The target is the calponin-homology (CH) domain of Fimbrin-3 from Arabidopsis thaliana.

Target sequence: QSEKGSFVLHINRYLGDDPFLKQFLPLDPDSNDLYELVKDGVLLCKLINIAVPGTIDERAINTKRVLNPWERNENHTLCLNSAKAVGCSVVNIGTQDLAEGRPHLVLGLISQLIKIQL

Starting nanobody binder, numbered sequentially along the chain: QLQLVESGGGLVQPGGSLRLSCEASGFTFSASNFYWYRQAPGKQRELVAFINPGGGTTYADSVKGRFTISRDNAKNTVYLQMNSLRPEDTAIYYCVTIGTRDGIYGKYWGKGTPVTVSS

This is the structural model for those sequences.
């Protein structure tokens, strides 16, 4: 059982009823689908609002059916700025890293957000 | 409090030039990304240009080679130099940043500066 698997179960539990994300959840904790789902930035922004409610204005998150690379970049900028503000270490994480779904950076950020929540 | 104030819009003939300014206050300018968006009548807002804190830039295809975004960290000001203007560039131009007001993170817009390209 991996750390990734436990993060997926957490995401399924706390975001499974989210109006936008529910169409993609639950994720299989044994799959790599988490790294695909994070690429548009919606999951991470919503996870920040789970960790510290009210941090991100939900209207600022681009949740359109099809997001272009700019809209994805806006989501990841919002994510990294607000993650830093709530106490995450993001020094080595760029918006492109999250857009590519780079596993160790994604897991590191999610780990920190879960710790802030709990 | 975070504020963005655009200026420099106006009426210009096709082929002409304008320089838009966006004065920013109430946040750390030098650490912030800035965007220029535009919205033509009856159309959706569209991204025109982007600049990061290090000065890296990206442009919409429709303006590449004609528009240049720049920043002056000493003046807390972002610029959009618009050359070779065309009637389809007619729009309200908005300065935008991703930041915080009263601890709420979001996408924050200036009031806009109108640009009309017409004979």
């Amino acid at each position: 059982q991996s750390e990734k698997g436990s993060f997926v179960l957490h995401i399924n539990r706390y975001l499974g009823d989210d109006p936008f994300l529910k169409q993609f959840l639950p994720l299989d904790p044994d799959s790599n689908d988490l790294y695909e789902l994070v690429k548009d930035g919606v999951l991470l922004c919503k996870l920040i609002n789970i960790a510290v409610p009210g941090t991100i204005d939900e209207r600022a998150i681009n949740t359109k059916r099809v997001l272009n690379p700019w809209e994805r970049n806006e989501n990841h900028t919002l994510c990294l700025n607000s993650a830093k503000a709530v106490g995450c270490s993001v020094v080595n994480i760029g918006t492109q890293d999250l857009a590519e779904g780079r596993p160790h950076l994604v897991l590191g950020l999610i780990s920190q957000l879960i710790k802030i929540q709990l | 409090q975070l504020q963005l104030v655009e200026s420099g819009g106006g009426l210009v003939q096709p082929g002409g030039s304008l320089r838009l300014s966006c004065e920013a206050s109430g946040f750390t300018f030098s650490a912030s990304n800035f965007y220029w968006y535009r919205q033509a009548p009856g159309k959706q807002r569209e991204l025109v240009a982007f600049i990061n804190p290090g000065g890296g830039t990206t442009y919409a295809d429709s303006v590449k080679g004609r528009f240049t975004i720049s920043r002056d960290n000493a003046k807390n000001t972002v610029y959009l130099q618009m050359n070779s203007l065309r009637p389809e560039d007619t729009a309200i131009y908005y300065c935008v940043t991703i930041g915080t007001r009263d601890g709420i993170y979001g996408k924050y817009w200036g009031k806009g500066t109108p640009v009309t390209v017409s004979s």

All structures and binding outcomes described here come from computation rather than measurement.

## Design 1: G103->L and Y105->K

Problem: In the binder's CDR3, G103 grazes target T55. Binder Y105 forms backbone hydrogen bonds with target T55 and D57 and rests against T55, I56, N81, S82 and A85. What do G103->L and Y105->K do together?

Solution: The pair is predicted to diminish binding, and the starting design remains the current lead. No reliable pose emerges. Lysine may be a poor substitute for a broad aromatic ring, or leucine may restrict the loop.

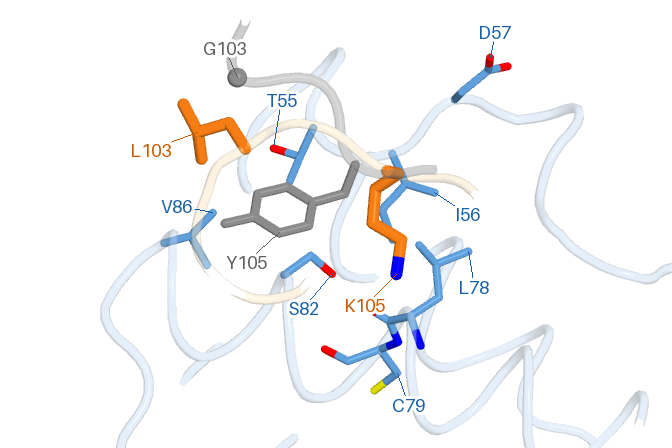
Binder Y105->K and G103->L overlaid on the earlier pose near target T55, I56, D57 and S82, with old side chains gray, new ones orange and target residues blue. These views use one predicted model apiece and draw its polar contacts as dashes; a bond that most other predictions lack is treated as absent in the text.

## Design 2: T58->Y

Problem: Binder T58, in CDR2, lies against W70 on a target helix. How does T58->Y fare beside this tryptophan?

Solution: Predicted binding diminishes, so threonine stays. The model cannot place the variant with confidence. Aromatic rings often stack well, but this position may lack room for one.

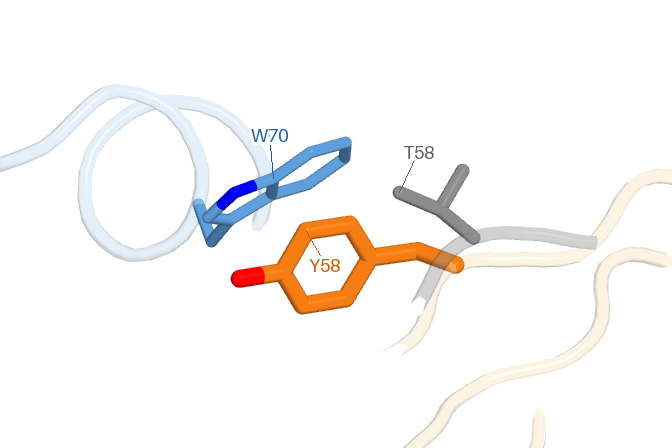
Binder T58->Y beside target W70.

## Design 3: T58->K and Y105->I

Problem: Binder T58 touches target W70, while binder Y105 spans the target's T55 loop and S82 helix. What follows from T58->K with Y105->I?

Solution: These mutations are expected to diminish binding and are dropped. The bound arrangement is uncertain. Either a long, charged side chain at 58 or the missing ring at 105 could be responsible.

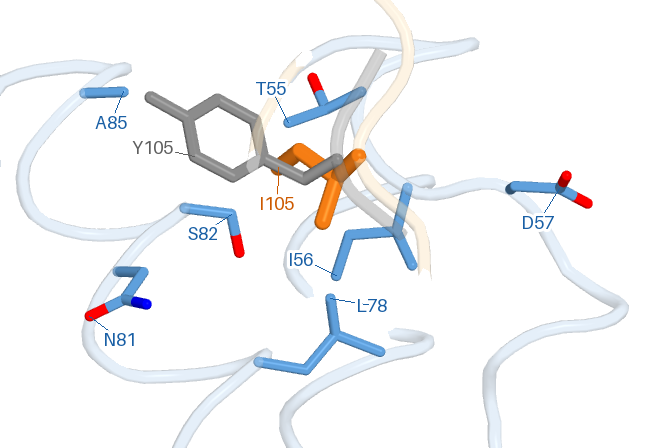
Binder Y105->I overlaid on the earlier pose near target T55, I56, N81 and S82.

## Design 4: I98->L and I104->M

Problem: In CDR3, binder I98 sits against the target's helical E74, T77 and L78, and binder I104 meets target D57. How do I98->L and I104->M affect binding?

Solution: They are predicted to diminish it, and both isoleucines stay. No dependable pose is found. Both replacements are hydrophobic, which suggests that shape matters at one or both positions.

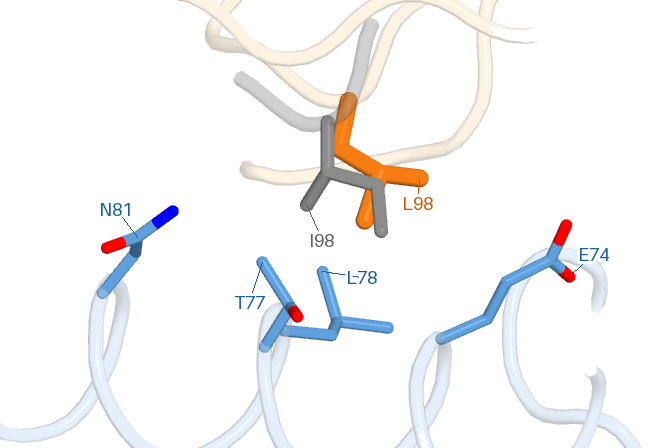
Binder I98->L near target E74, T77, L78 and N81.

## Design 5: Y105->N

Problem: Binder Y105 covers a target patch that includes I56, N81, S82 and A85. What does Y105->N do alone?

Solution: Computed binding diminishes, leaving the current lead in place. The new contacts are uncertain, but small, polar asparagine probably cannot cover the surface that tyrosine does.

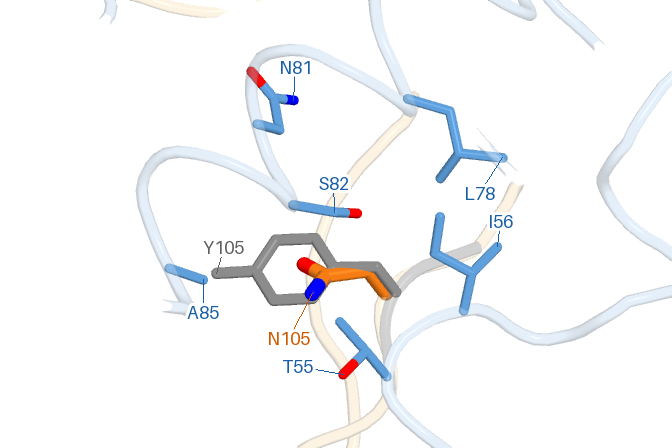
Binder Y105->N near target I56, N81, S82 and A85.

## Design 6: F34->M

Problem: Binder F34, in CDR1, has no consistent contact with the target. Does F34->M make a difference?

Solution: Predicted binding is essentially unchanged, and the mutation is not kept. Methionine has no consistent target contact either, so one hydrophobic side chain may simply stand in for another here.

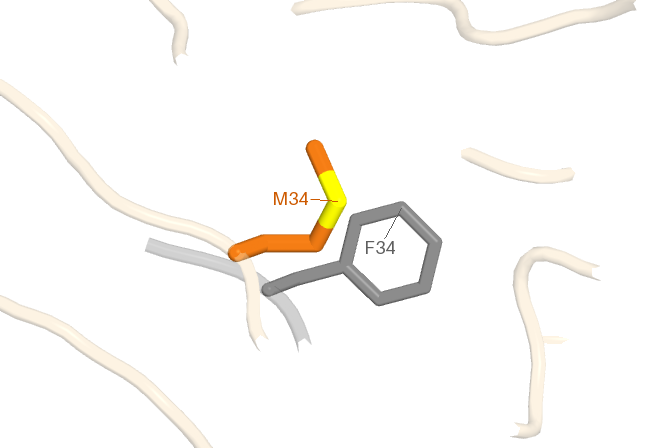
Binder F34->M, with no target residue close enough to draw.

## Design 7: Y35->F and G106->F

Problem: Binder Y35, in CDR1, leans on target E74, and binder G106, in CDR3, brushes target A60 and L78. What happens with Y35->F and G106->F?

Solution: The combination is predicted to diminish binding and is set aside. It yields no trustworthy pose. Removing a hydroxyl near the glutamate could be costly, as could fitting a ring into glycine's small space.

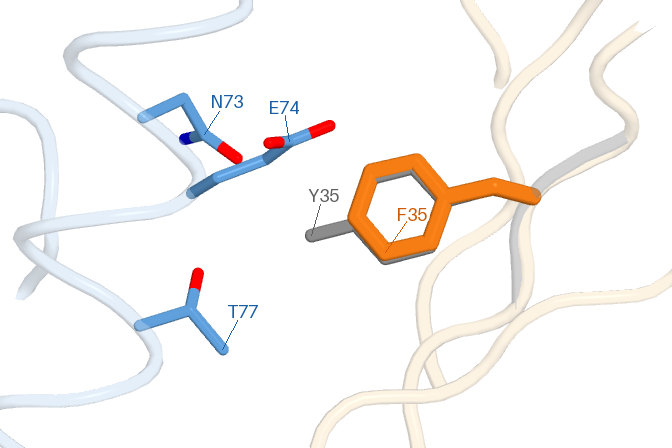
Binder Y35->F overlaid on the earlier pose near target N73, E74 and T77.

## Design 8: Y59->R

Problem: Binder Y59, in CDR2, makes only glancing contact with target W70. What is the effect of Y59->R?

Solution: Diminished binding is predicted, so tyrosine remains. The variant's placement is unresolved, and so light a contact hardly explains the result. The ring may help support CDR2 itself.

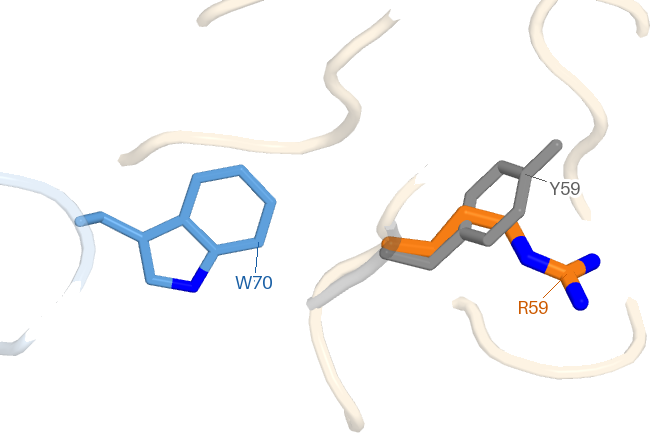
Binder Y59->R overlaid on the earlier pose beside target W70.

## Design 9: N52->D

Problem: Binder N52, in CDR2, makes no lasting target contact. N52->D keeps its size and adds a negative charge. How does binding respond?

Solution: The mutation is predicted to boost binding, and this design becomes the current lead. D52 also lacks a lasting target contact, so the contacts do not explain the gain. An effect on loop shape or overall charge is possible.

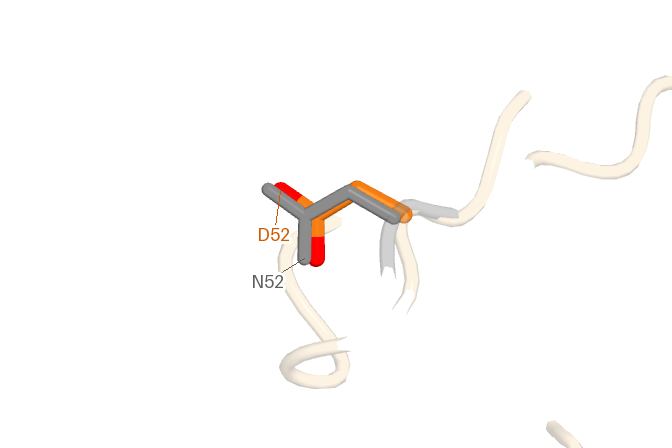
Binder N52->D, with no target residue close enough to draw.

## Design 10: F34->M

Problem: Binder F34 still has no regular partner on the target. What does F34->M do in a binder that carries D52?

Solution: Here it boosts predicted binding, and M34 joins D52 in the current lead. Methionine gains no regular target contact, so any benefit is presumably indirect. The contrast with design 6 suggests that its effect depends on the surrounding sequence.

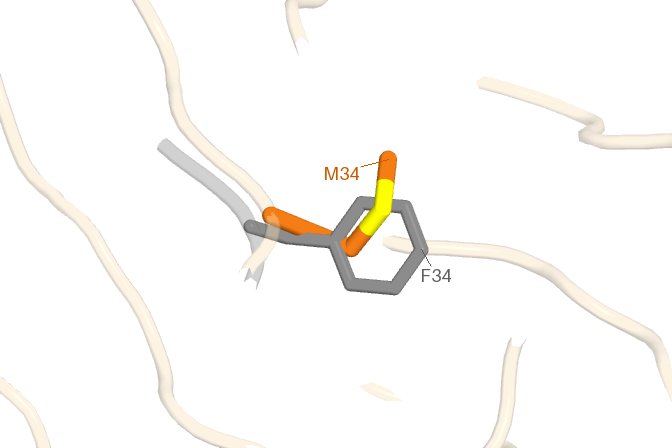
Binder F34->M, with no target residue near enough to show.

## Design 11: I98->K

Problem: Binder I98 nestles against target E74, T77 and L78. How does I98->K fare, with its positive charge near the glutamate?

Solution: It is predicted to diminish binding sharply and is discarded. No convincing pose results. The site probably needs compact hydrophobic packing, and burying lysine's charge may cost more than pairing with target E74 could repay.

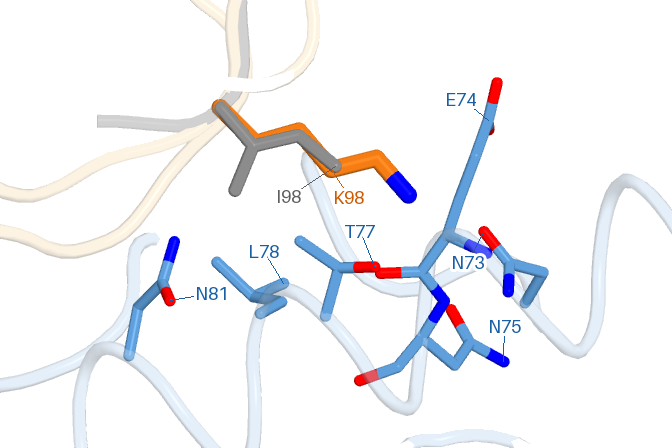
Binder I98->K overlaid on the earlier pose near target E74, T77 and L78.

## Design 12: T58->S and Y105->I

Problem: Binder T58 contacts target W70, and binder Y105 lies across target T55, I56, N81, S82 and A85. What comes of T58->S with Y105->I?

Solution: Modelled binding diminishes, and neither mutation is kept. Binder S58 still touches target W70 and adds a hydrogen bond to it. Binder I105 retains the backbone bonds to target T55 and D57 but packs only against S82. That smaller footprint is a plausible cause, though serine may contribute.

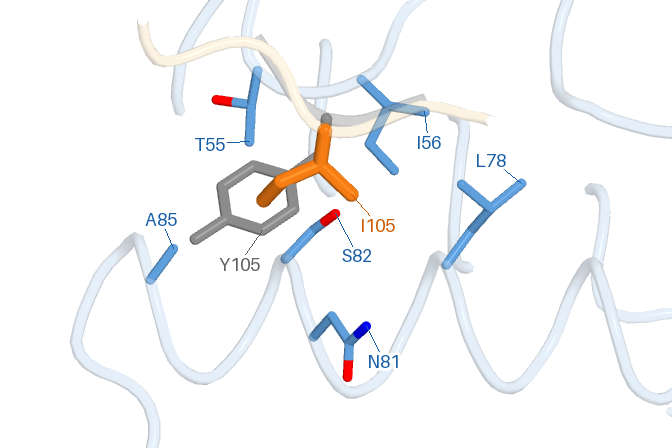
Binder Y105->I near target T55, I56, N81, S82 and A85.

## Design 13: T58->S

Problem: T58->S removes a methyl group from a binder residue that rests on target W70. What does it do by itself?

Solution: It is predicted to diminish binding, so the current lead keeps T58. Serine still meets the tryptophan, this time without the hydrogen bond. Since tyrosine also fares worse here, threonine's small, branched shape may offer the closer fit.

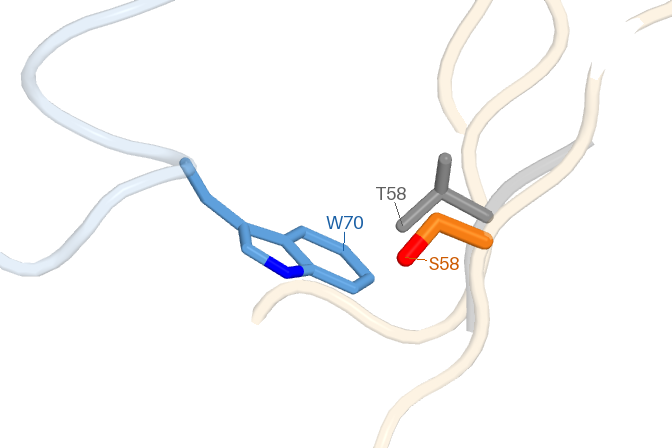
Binder T58->S beside target W70.

## Design 14: F50->H and Y105->W

Problem: Binder F50, in CDR2, presses against target W70, while binder Y105 bridges the target's T55 loop and S82 helix. What results from F50->H with Y105->W?

Solution: A large boost in binding is predicted, and both mutations enter the current lead. Binder H50 only skims target W70 and N73. Binder W105 keeps the backbone bonds to target T55 and D57 and lies against I56, N81, S82 and A85. Its larger ring system may fill this patch better, but neither mutation is tested alone, so the credit belongs to the pair.

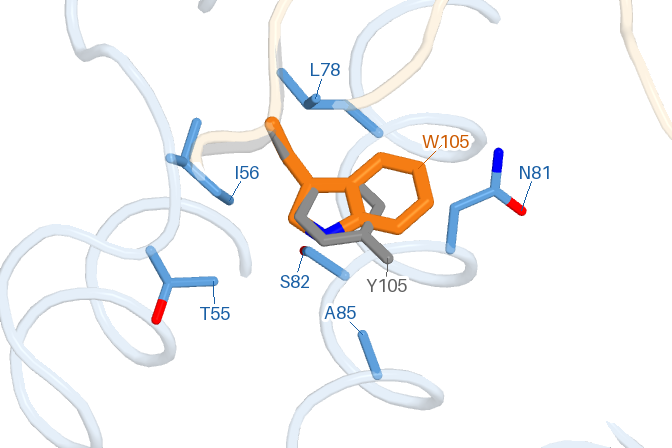
Binder Y105->W near target I56, N81, S82 and A85.

## Design 15: H50->R and I98->L

Problem: Binder H50 lightly touches target W70 and N73, and binder I98 fits against target E74, T77 and L78. Where do H50->R and I98->L take the design?

Solution: Together they greatly diminish predicted binding and are not carried forward. The model settles on no clear pose. Arginine may be too long for its site, or leucine may match the helix less well. I98->L also appears in design 4, but never alone.

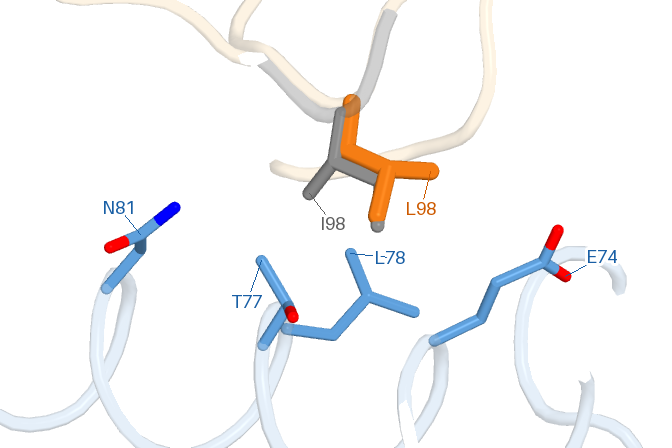
Binder I98->L near target E74, T77, L78 and N81.

## Design 16: W105->I

Problem: Binder W105 covers target I56, N81, S82 and A85, with backbone bonds to T55 and D57. What does W105->I change?

Solution: Binding is predicted to diminish steeply, so tryptophan stays. The backbone bonds survive, but packing shrinks to target S82, and binder K107 loses its hydrogen bond to target N62. Hydrophobicity alone seems insufficient here, probably because it takes a broad ring to reach both loop and helix.

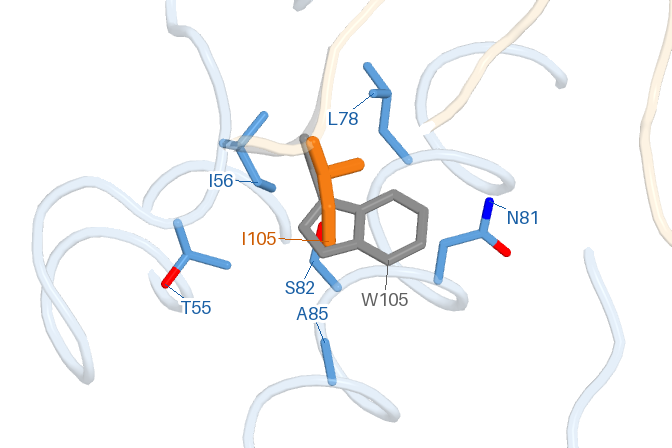
Binder W105->I near target I56, N81, S82 and A85.

## What the target favors

The best overall is design 14, which carries F34->M, F50->H, N52->D and Y105->W. It is predicted to bind far better than the start, with a confidently modelled interface.

Final sequence: QLQLVESGGGLVQPGGSLRLSCEASGFTFSASNMYWYRQAPGKQRELVAHIDPGGGTTYADSVKGRFTISRDNAKNTVYLQMNSLRPEDTAIYYCVTIGTRDGIWGKYWGKGTPVTVSS

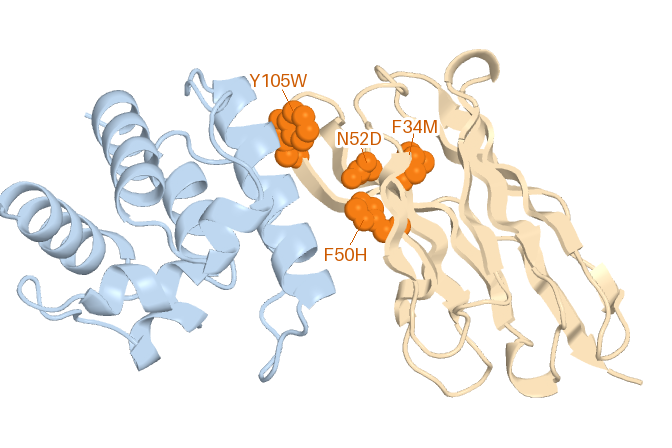
The whole final complex, with the target pale blue, the binder pale orange and side chains that differ from the start shown as orange spheres.

The predictions favor a large aromatic residue at binder position 105, covering target I56, N81, S82 and A85 while its backbone pairs with T55 and D57. Tryptophan there, together with binder H50, ranks highest. They also favor branched, hydrophobic I98 against the target helix and compact T58 against target W70. Binder D52 helps without a persistent contact, as does M34 once D52 is present.

The rest of the modelled interface centers on target E74, which packs against binder Y35, accepts a hydrogen bond from binder Y37 and forms a salt bridge with binder K107. That lysine also bonds to target N62, while binder L47 and I104 rest on target W70 and D57, respectively.

The predictions disfavor asparagine or isoleucine at binder position 105, lysine at 98, tyrosine or serine at 58, and arginine at 59. Leucine at 98 and bulky replacements for binder G103 and G106 also call for caution, although that evidence comes only from paired mutations.